The surface that this nanobody covers on its target, an SRPBCC domain-containing protein from Galbibacter orientalis, is built from helices, strands and loops, and mixes aromatic side chains with acidic ones.

Target sequence: MESIEHINYIKAPKARVYKTLTSEEGLGQVWTKKLKVKPEVGFINEFDFDEGYITKFKIIELVENNKIVWECTASDKEWIGTKVSFELTEKNNTTTLRLKHYNWKKRTEFYGWCNYNWAMFLLRLKTYCEN

Starting nanobody: QVQLVETGGGLVQAGGSLRLSCVASGGTISNYVIGWFRQAPGKERDFVAGIFGYSDSTYYQDSVKGRFTISRDNAKNTVYLQMNSLKPEDTAVYYCKAKDLRTFFSPDAIYVWGRGTLVTVSS

This is the structural model for those sequences.
């Protein structure tokens, strides 16, 4: 099983970063505007990237301001069964965000492309939260 | 910027086959995800099939799975839609769409549509 892992340093409170990652407004600014999101364990977040299918992530864990875990239940076949986690810690007005997209079966070209796109997502998240 | 032109539409009897072509210019298809969409009269534009520009990943709407095949030829900068076992409900204007890989998972995603090609399937 393979994992995509990133660390992002965001000059903003972790509550702002957590809110951005758990709300339609926040995720709409950094990922896609076509979405359904509710910060509730068991809720299935929906994201539409205009590709003819809806990417679905079941929320399997929420620890307010500290941790979010999603499980992919529908998307590209390589994503189904994978998990995304966001872990937040804060020191000196800076949030450390640890992103992990794990349970990939192998390192494919799509895996590599997603690795790049997660980095770009985190850059947009940092930019949004620091403004 | 990339431009897309669809060809290969026409009139065909039910059970027949057509091959649509989406020819790109002003950009390389390997930099895009290419998709086919269709619009039947009085209906919204609906997804048909898609292919990644730099990998072999393909995906299809359930109603066409097993009948339609999307493919690409990078040397000709062209994406194809092979349509077999055509039904009257496949009648639509078929559009090609290119979505830029660099902005794919961004709220600011950039994409371009072709002008469309008409497919009519008679019973």
């Amino acid at each position: 099983m393979e994992s995509i892992e990133h660390i992002n340093y965001i000059k903003a409170p972790k509550a702002r970063v957590y809110k951005t990652l758990t709300s339609e407004e926040g995720l709409g600014q950094v990922w896609t505007k076509k979405l359904k999101v509710k910060p509730e364990v068991g809720f299935i977040n929906e994201f539409d990237f205009d590709e003819g299918y809806i990417t679905k992530f079941k929320i399997i864990e929420l620890v307010e301001n500290n941790k979010i875990v999603w499980e992919c239940t529908a998307s590209d076949k390589e994503w189904i069964g994978t998990k995304v986690s966001f872990e937040l810690t804060e020191k000196n007005n800076t949030t450390t965000l640890r992103l992990k997209h794990y349970n990939w079966k192998k390192r494919t070209e799509f895996y590599g492309w997603c690795n790049y796109n997660w980095a770009m997502f985190l850059l947009r998240l940092k930019t949004y939260c620091e403004n | 910027q990339v431009q897309l032109v669809e060809t290969g539409g026409g009139l065909v009897q039910a059970g027949g086959s057509l091959r649509l072509s989406c020819v790109a210019s002003g950009g390389t298809i390997s930099n895009y995800v290419i998709g086919w969409f269709r619009q039947a009269p009085g209906k919204e534009r609906d997804f048909v099939a898609g292919i990644f520009g730099y990998s072999d990943s393909t995906y299809y709407q359930d109603s066409v799975k097993g009948r339609f095949t999307i493919s690409r030829d990078n040397a000709k900068n062209t994406v194809y839609l092979q349509m077999n076992s055509l039904k009257p409900e496949d009648t639509a204007v078929y559009y090609c769409k290119a979505k830029d890989l660099r902005t794919f998972f961004s709220p600011d995603a950039i994409y371009v549509w072709g002008r469309g090609t008409l497919v009519t399937v008679s019973s």

Every structure and binding verdict here comes from computation, not from experiment. Residues are numbered sequentially along each chain, rather than by an antibody scheme.

## Candidate 1: S55D

Q: In the binder's CDR2 loop, S55 only grazes target E109. How does S55D rate as a modification to predicted binding?

A: Harmful, most likely. The variant finds no reliable placement on the target, perhaps because nearby glutamates repel the added negative charge. The starting design remains the running best.

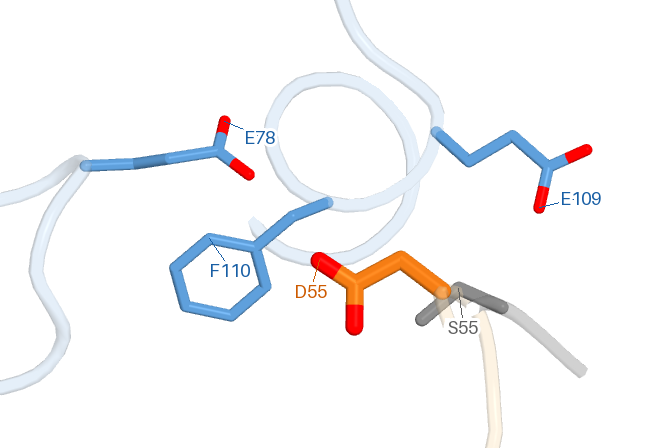
S55D near target E78, E109 and F110, with the old side chain gray, the new one orange and target residues blue. Only one of the repeated predictions is pictured each time, with dashes for its possible hydrogen bonds; the text follows the consensus of the predictions, so the two can differ.

## Candidate 2: F105L

Q: F105, in the binder's CDR3, rests against target F49, W79, W113 and N117, and its backbone hydrogen-bonds to R124. How does F105L affect the predicted thermodynamic favourability of binding?

A: It is about unchanged, and F105 stays. Leucine may be an adequate hydrophobic substitute, but the pose is too uncertain to show how.

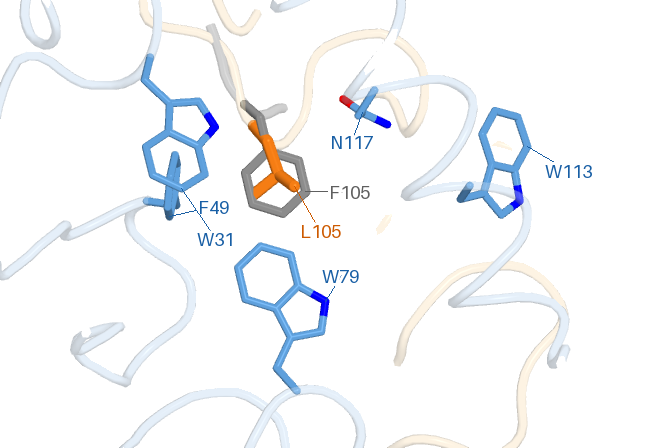
F105L among target W31, F49, W79, W113 and N117.

## Candidate 3: F52S

Q: Binder F52, in CDR2, lies against target F110 and W113. Is the F52S variant predicted to bind less well than the running best?

A: No, it is predicted to bind better, and becomes the running best. Serine only brushes target D76, but binder S55 now hydrogen-bonds to that aspartate, while binder V33 and K97 meet target E51. Removing the bulky ring may let these other residues settle in.

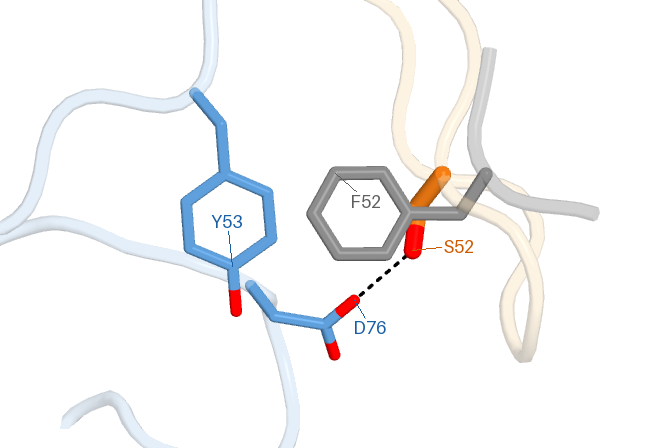
F52S beside target Y53 and D76, with the old binder laid onto the new pose.

## Candidate 4: S52H/S55N

Q: Binder S52 skims target D76, and binder S55 hydrogen-bonds to it. Rate S52H/S55N as a modification to predicted binding.

A: Beneficial, most likely, and both are carried forward. H52 contacts target F110 and W113. N55 hydrogen-bonds to target D76 and E78 and touches F110, a contact that binder Y54 loses. Renewed ring packing and an amide that reaches two acids could each help; their contributions cannot be separated here.

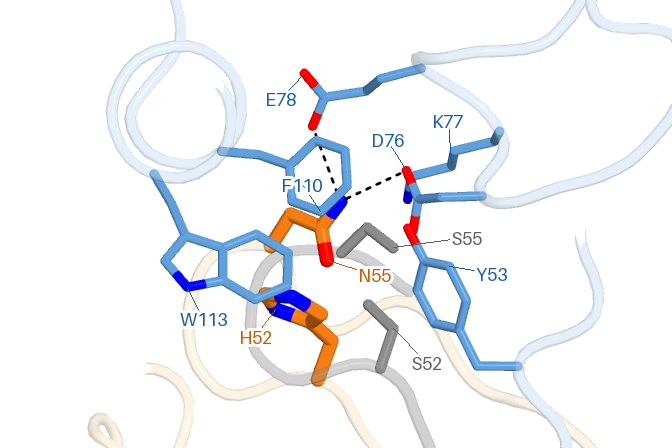
S52H/S55N with target Y53, D76, K77, E78, F110 and W113.

## Candidate 5: Y111R

Q: Binder Y111, in CDR3, has no lasting contact with the target. What does Y111R do to the computed favourability of binding?

A: It goes down, so Y111 stays. R111 and binder K97 both gain salt bridges to target D50, which does not explain the decline. Possibly the pairing, in this pose, fails to repay the cost of stripping water from the charges.

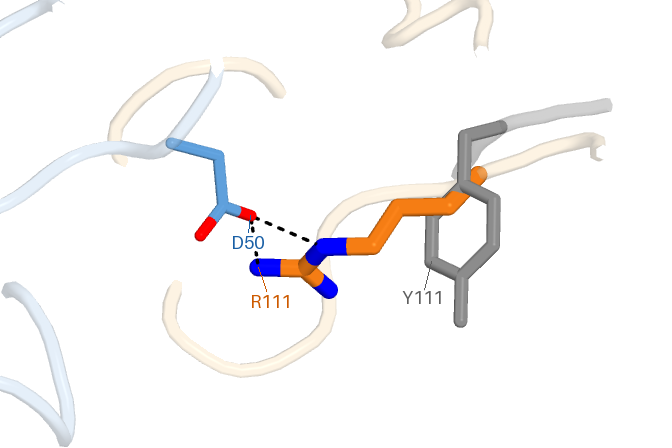
Y111R beside target D50.

## Candidate 6: N55G

Q: Binder N55 hydrogen-bonds to target D76 and E78 and leans on F110. Is N55G expected to bind less well than the running best?

A: Yes, weaker binding is predicted, and N55 is kept. Glycine makes only a glancing contact with target E109, and binder Y59 leaves target G52. Losing the amide's hydrogen bonds is the likely cost, perhaps along with a floppier loop.

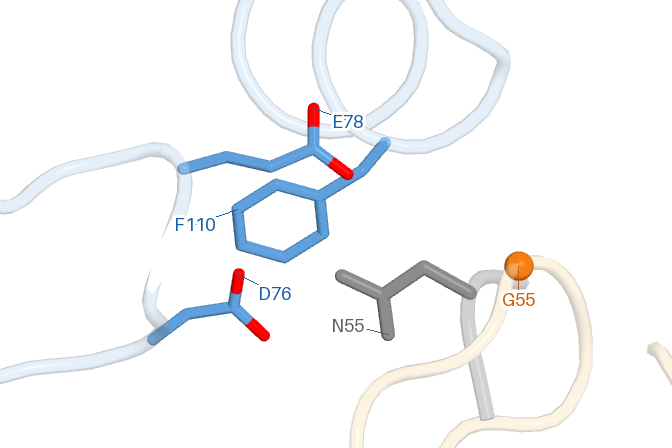
N55G near target D76, E78 and F110.

## Candidate 7: F104Y

Q: Binder F104, in CDR3, sits among target F49, Y53 and W113. How would you rate F104Y for predicted binding?

A: Probably harmful, so F104 remains. Tyrosine keeps target W113 but trades F49 and Y53 for packing and a hydrogen bond with E51. Binder V33 and F37 lose target E51, and binder Y54 loses target E109. The hydroxyl seems to draw the ring away from its aromatic neighbours toward a polar partner.

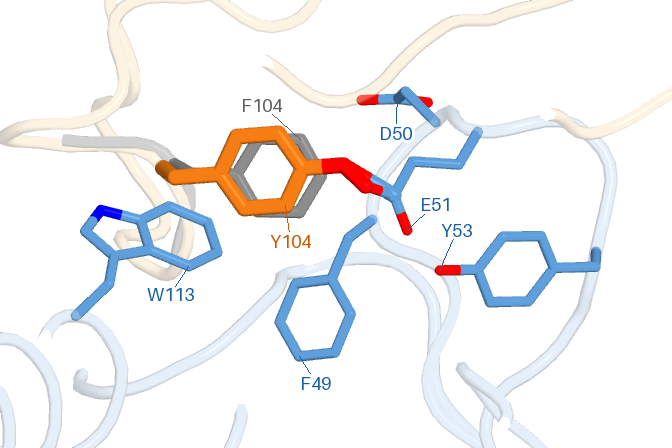
F104Y with target F49, D50, E51, Y53 and W113.

## Candidate 8: Y54H

Q: Binder Y54, in CDR2, touches target E109 and W113. How is the modelled favourability of binding affected by Y54H?

A: It goes up, giving a new running best. The pose shifts, and H54 hydrogen-bonds to target D76 and E78 while touching F110. Binder H52 exchanges target F110 and W113 for Y53 and a hydrogen bond to D76, and binder N55 leaves target F110. A compact ring that donates hydrogen bonds plausibly suits this acidic patch better than tyrosine.

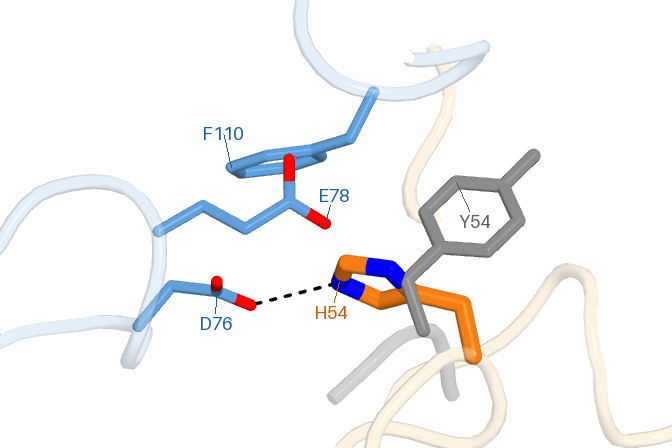
Y54H near target D76, E78 and F110, with the old binder superimposed on the new pose.

## Candidate 9: Y59H

Q: Binder Y59, in CDR2, rests on target Y53. Is Y59H predicted to bind less well than the running best?

A: Yes, far less well by prediction, and Y59 stays. Histidine still touches target Y53 and adds G52, but binder K99 loses its salt bridge to target E51, and binder F104 swaps target W79 for F49. The larger tyrosine may brace the wider interface, though the contacts hardly explain so large a drop.

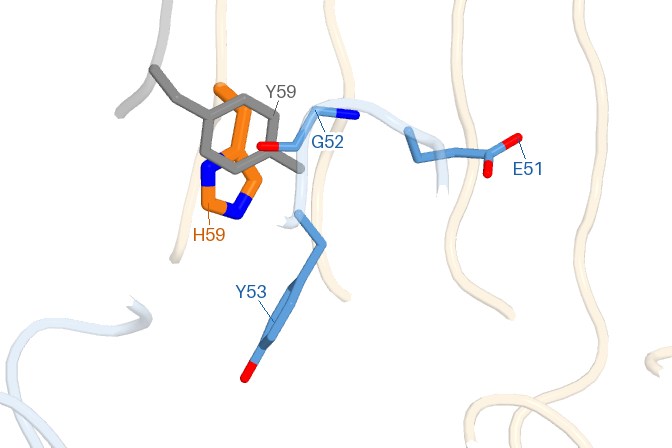
Y59H beside target E51, G52 and Y53.

## Candidate 10: D56P/Y111L

Q: Binder D56, in CDR2, just reaches target K77, and binder Y111 now grazes target D50. Rate the effect of D56P/Y111L on predicted binding.

A: Very harmful, most likely, and neither is kept. No dependable pose emerges. Proline restricts the backbone and could distort CDR2, but either mutation may be responsible.

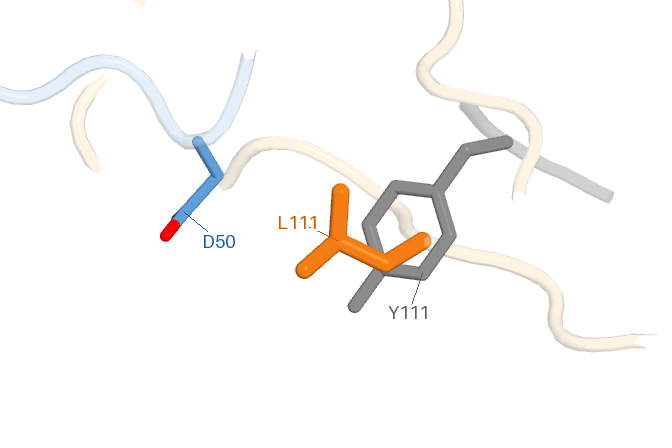
Y111L, one of the paired mutations, near target D50.

## Candidate 11: N55S

Q: Binder N55 now hydrogen-bonds to target D76 alone. What happens to the predicted favourability of binding with N55S?

A: It falls sharply, so N55 stays. Serine keeps that bond and touches target F110, but the pose shifts: binder H52 and H54 both lose their hydrogen bonds to target D76 and move against W113. Asparagine may hold the loop where its neighbours can bond.

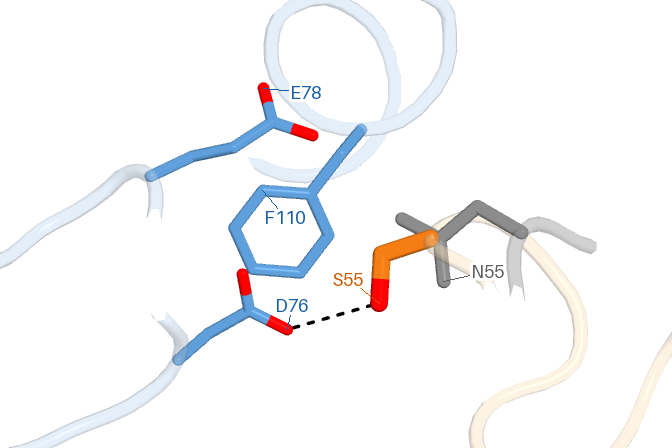
N55S with target D76, E78 and F110, the old binder overlaid on the new pose.

## Candidate 12: N55K

Q: Binder N55 still has its hydrogen bond to target D76. Is N55K expected to bind less well than the running best?

A: Yes, much weaker binding is predicted, and the mutation is dropped. Lysine forms salt bridges with target D76 and E78 and touches F110. However, the pose moves, and despite gains elsewhere, binder H52 loses target Y53 and D76. As with serine, disturbing the loop's arrangement apparently outweighs the new contacts.

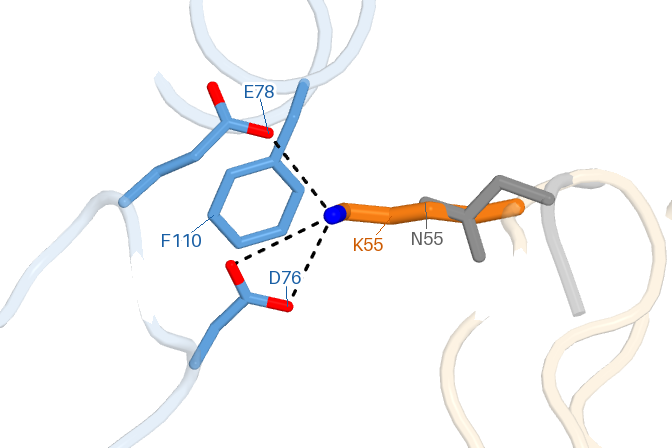
N55K near target D76, E78 and F110, with the old binder laid onto the new pose.

## Candidate 13: S57V

Q: Binder S57, in CDR2, lies against target D76 and hydrogen-bonds to the backbone of K77. How does S57V rate for predicted binding?

A: Strongly harmful, most likely, and S57 is retained. The variant has no trustworthy pose. Valine lacks the hydroxyl for that bond, and its branched side chain may crowd the site.

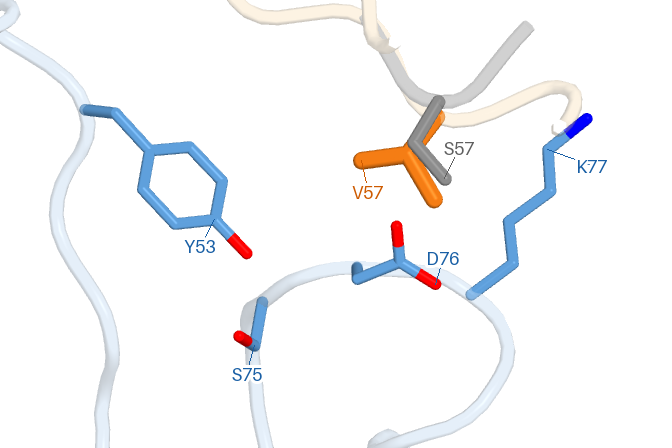
S57V with target Y53, S75, D76 and K77, the variant laid onto the earlier design's pose.

## Candidate 14: F105Q

Q: Binder F105 now nestles among target W31, F49, W79, C114, N117 and W118. How does F105Q affect the computed favourability of binding?

A: It is essentially unaffected, and the running best keeps F105. Glutamine retains these neighbours except W118, hydrogen-bonds to the backbone of target C114, and bonds through its own backbone to target W31. Polar bonds may offset the lost ring packing; the similar result with leucine also suggests a tolerant position.

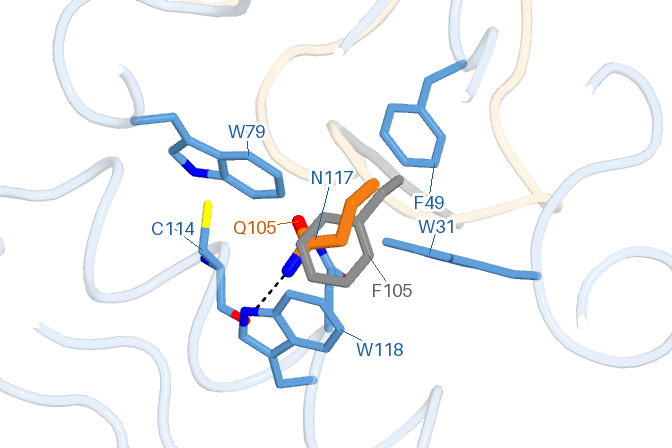
F105Q among target W31, F49, W79, C114, N117 and W118.

## Candidate 15: Y111R

Q: With H54 in the binder, its Y111 lightly touches target D50. Is the Y111R variant predicted to bind less well than the running best?

A: No, it is predicted to bind better, and is carried forward. R111 forms a salt bridge with target D50. Binder Y59 gains target G52, and binder F104 gains target F49 and C114, although binder K97 loses a hydrogen bond to the target's D50 backbone and K99 loses its bridge to target E51. Only Y54H separates this variant from candidate 5, so arginine's value probably depends on the pose that H54 brings.

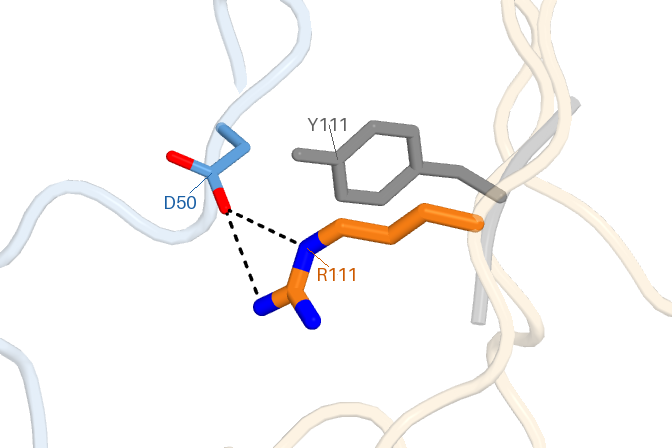
Y111R next to target D50.

## What the target wants

The best design overall is candidate 15, carrying F52H/Y54H/S55N/Y111R. It is predicted to bind far better than the start, with a confidently modelled interface.

Final sequence: QVQLVETGGGLVQAGGSLRLSCVASGGTISNYVIGWFRQAPGKERDFVAGIHGHNDSTYYQDSVKGRFTISRDNAKNTVYLQMNSLKPEDTAVYYCKAKDLRTFFSPDAIRVWGRGTLVTVSS

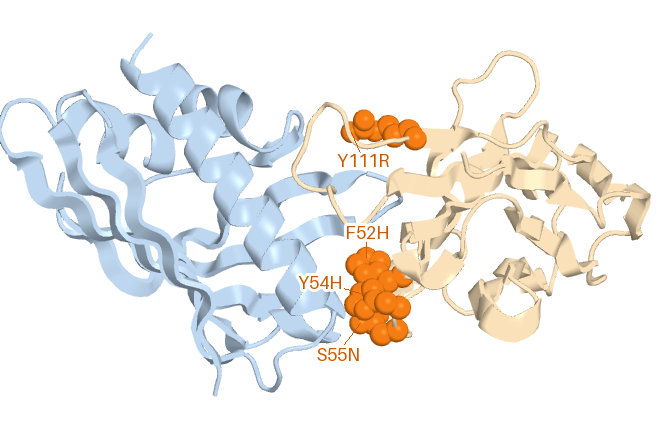
The whole final complex, with the target pale blue, the binder pale orange and side chains that differ from the start as orange spheres.

The predictions favour compact hydrogen-bonding side chains in CDR2, facing target D76, K77 and E78: histidines at 52 and 54, asparagine at 55 and serine at 57. Beside them, they favour tyrosine at 59 against target Y53.

In CDR3, binder F104 and F105 occupy the aromatic surface around target F49 and W79. Position 104 prefers phenylalanine to tyrosine, whereas 105 tolerates glutamine and, with an uncertain pose, leucine. Binder K97, K99 and R111 supply positive charge to target D50 and E51, although arginine helps only in the design with H54.

The predictions argue against aspartate, glycine, serine or lysine at binder position 55, valine at 57, histidine at 59, and the D56P/Y111L pair. They also caution against judging a mutation by its own new salt bridge or hydrogen bond, since its neighbours may lose theirs.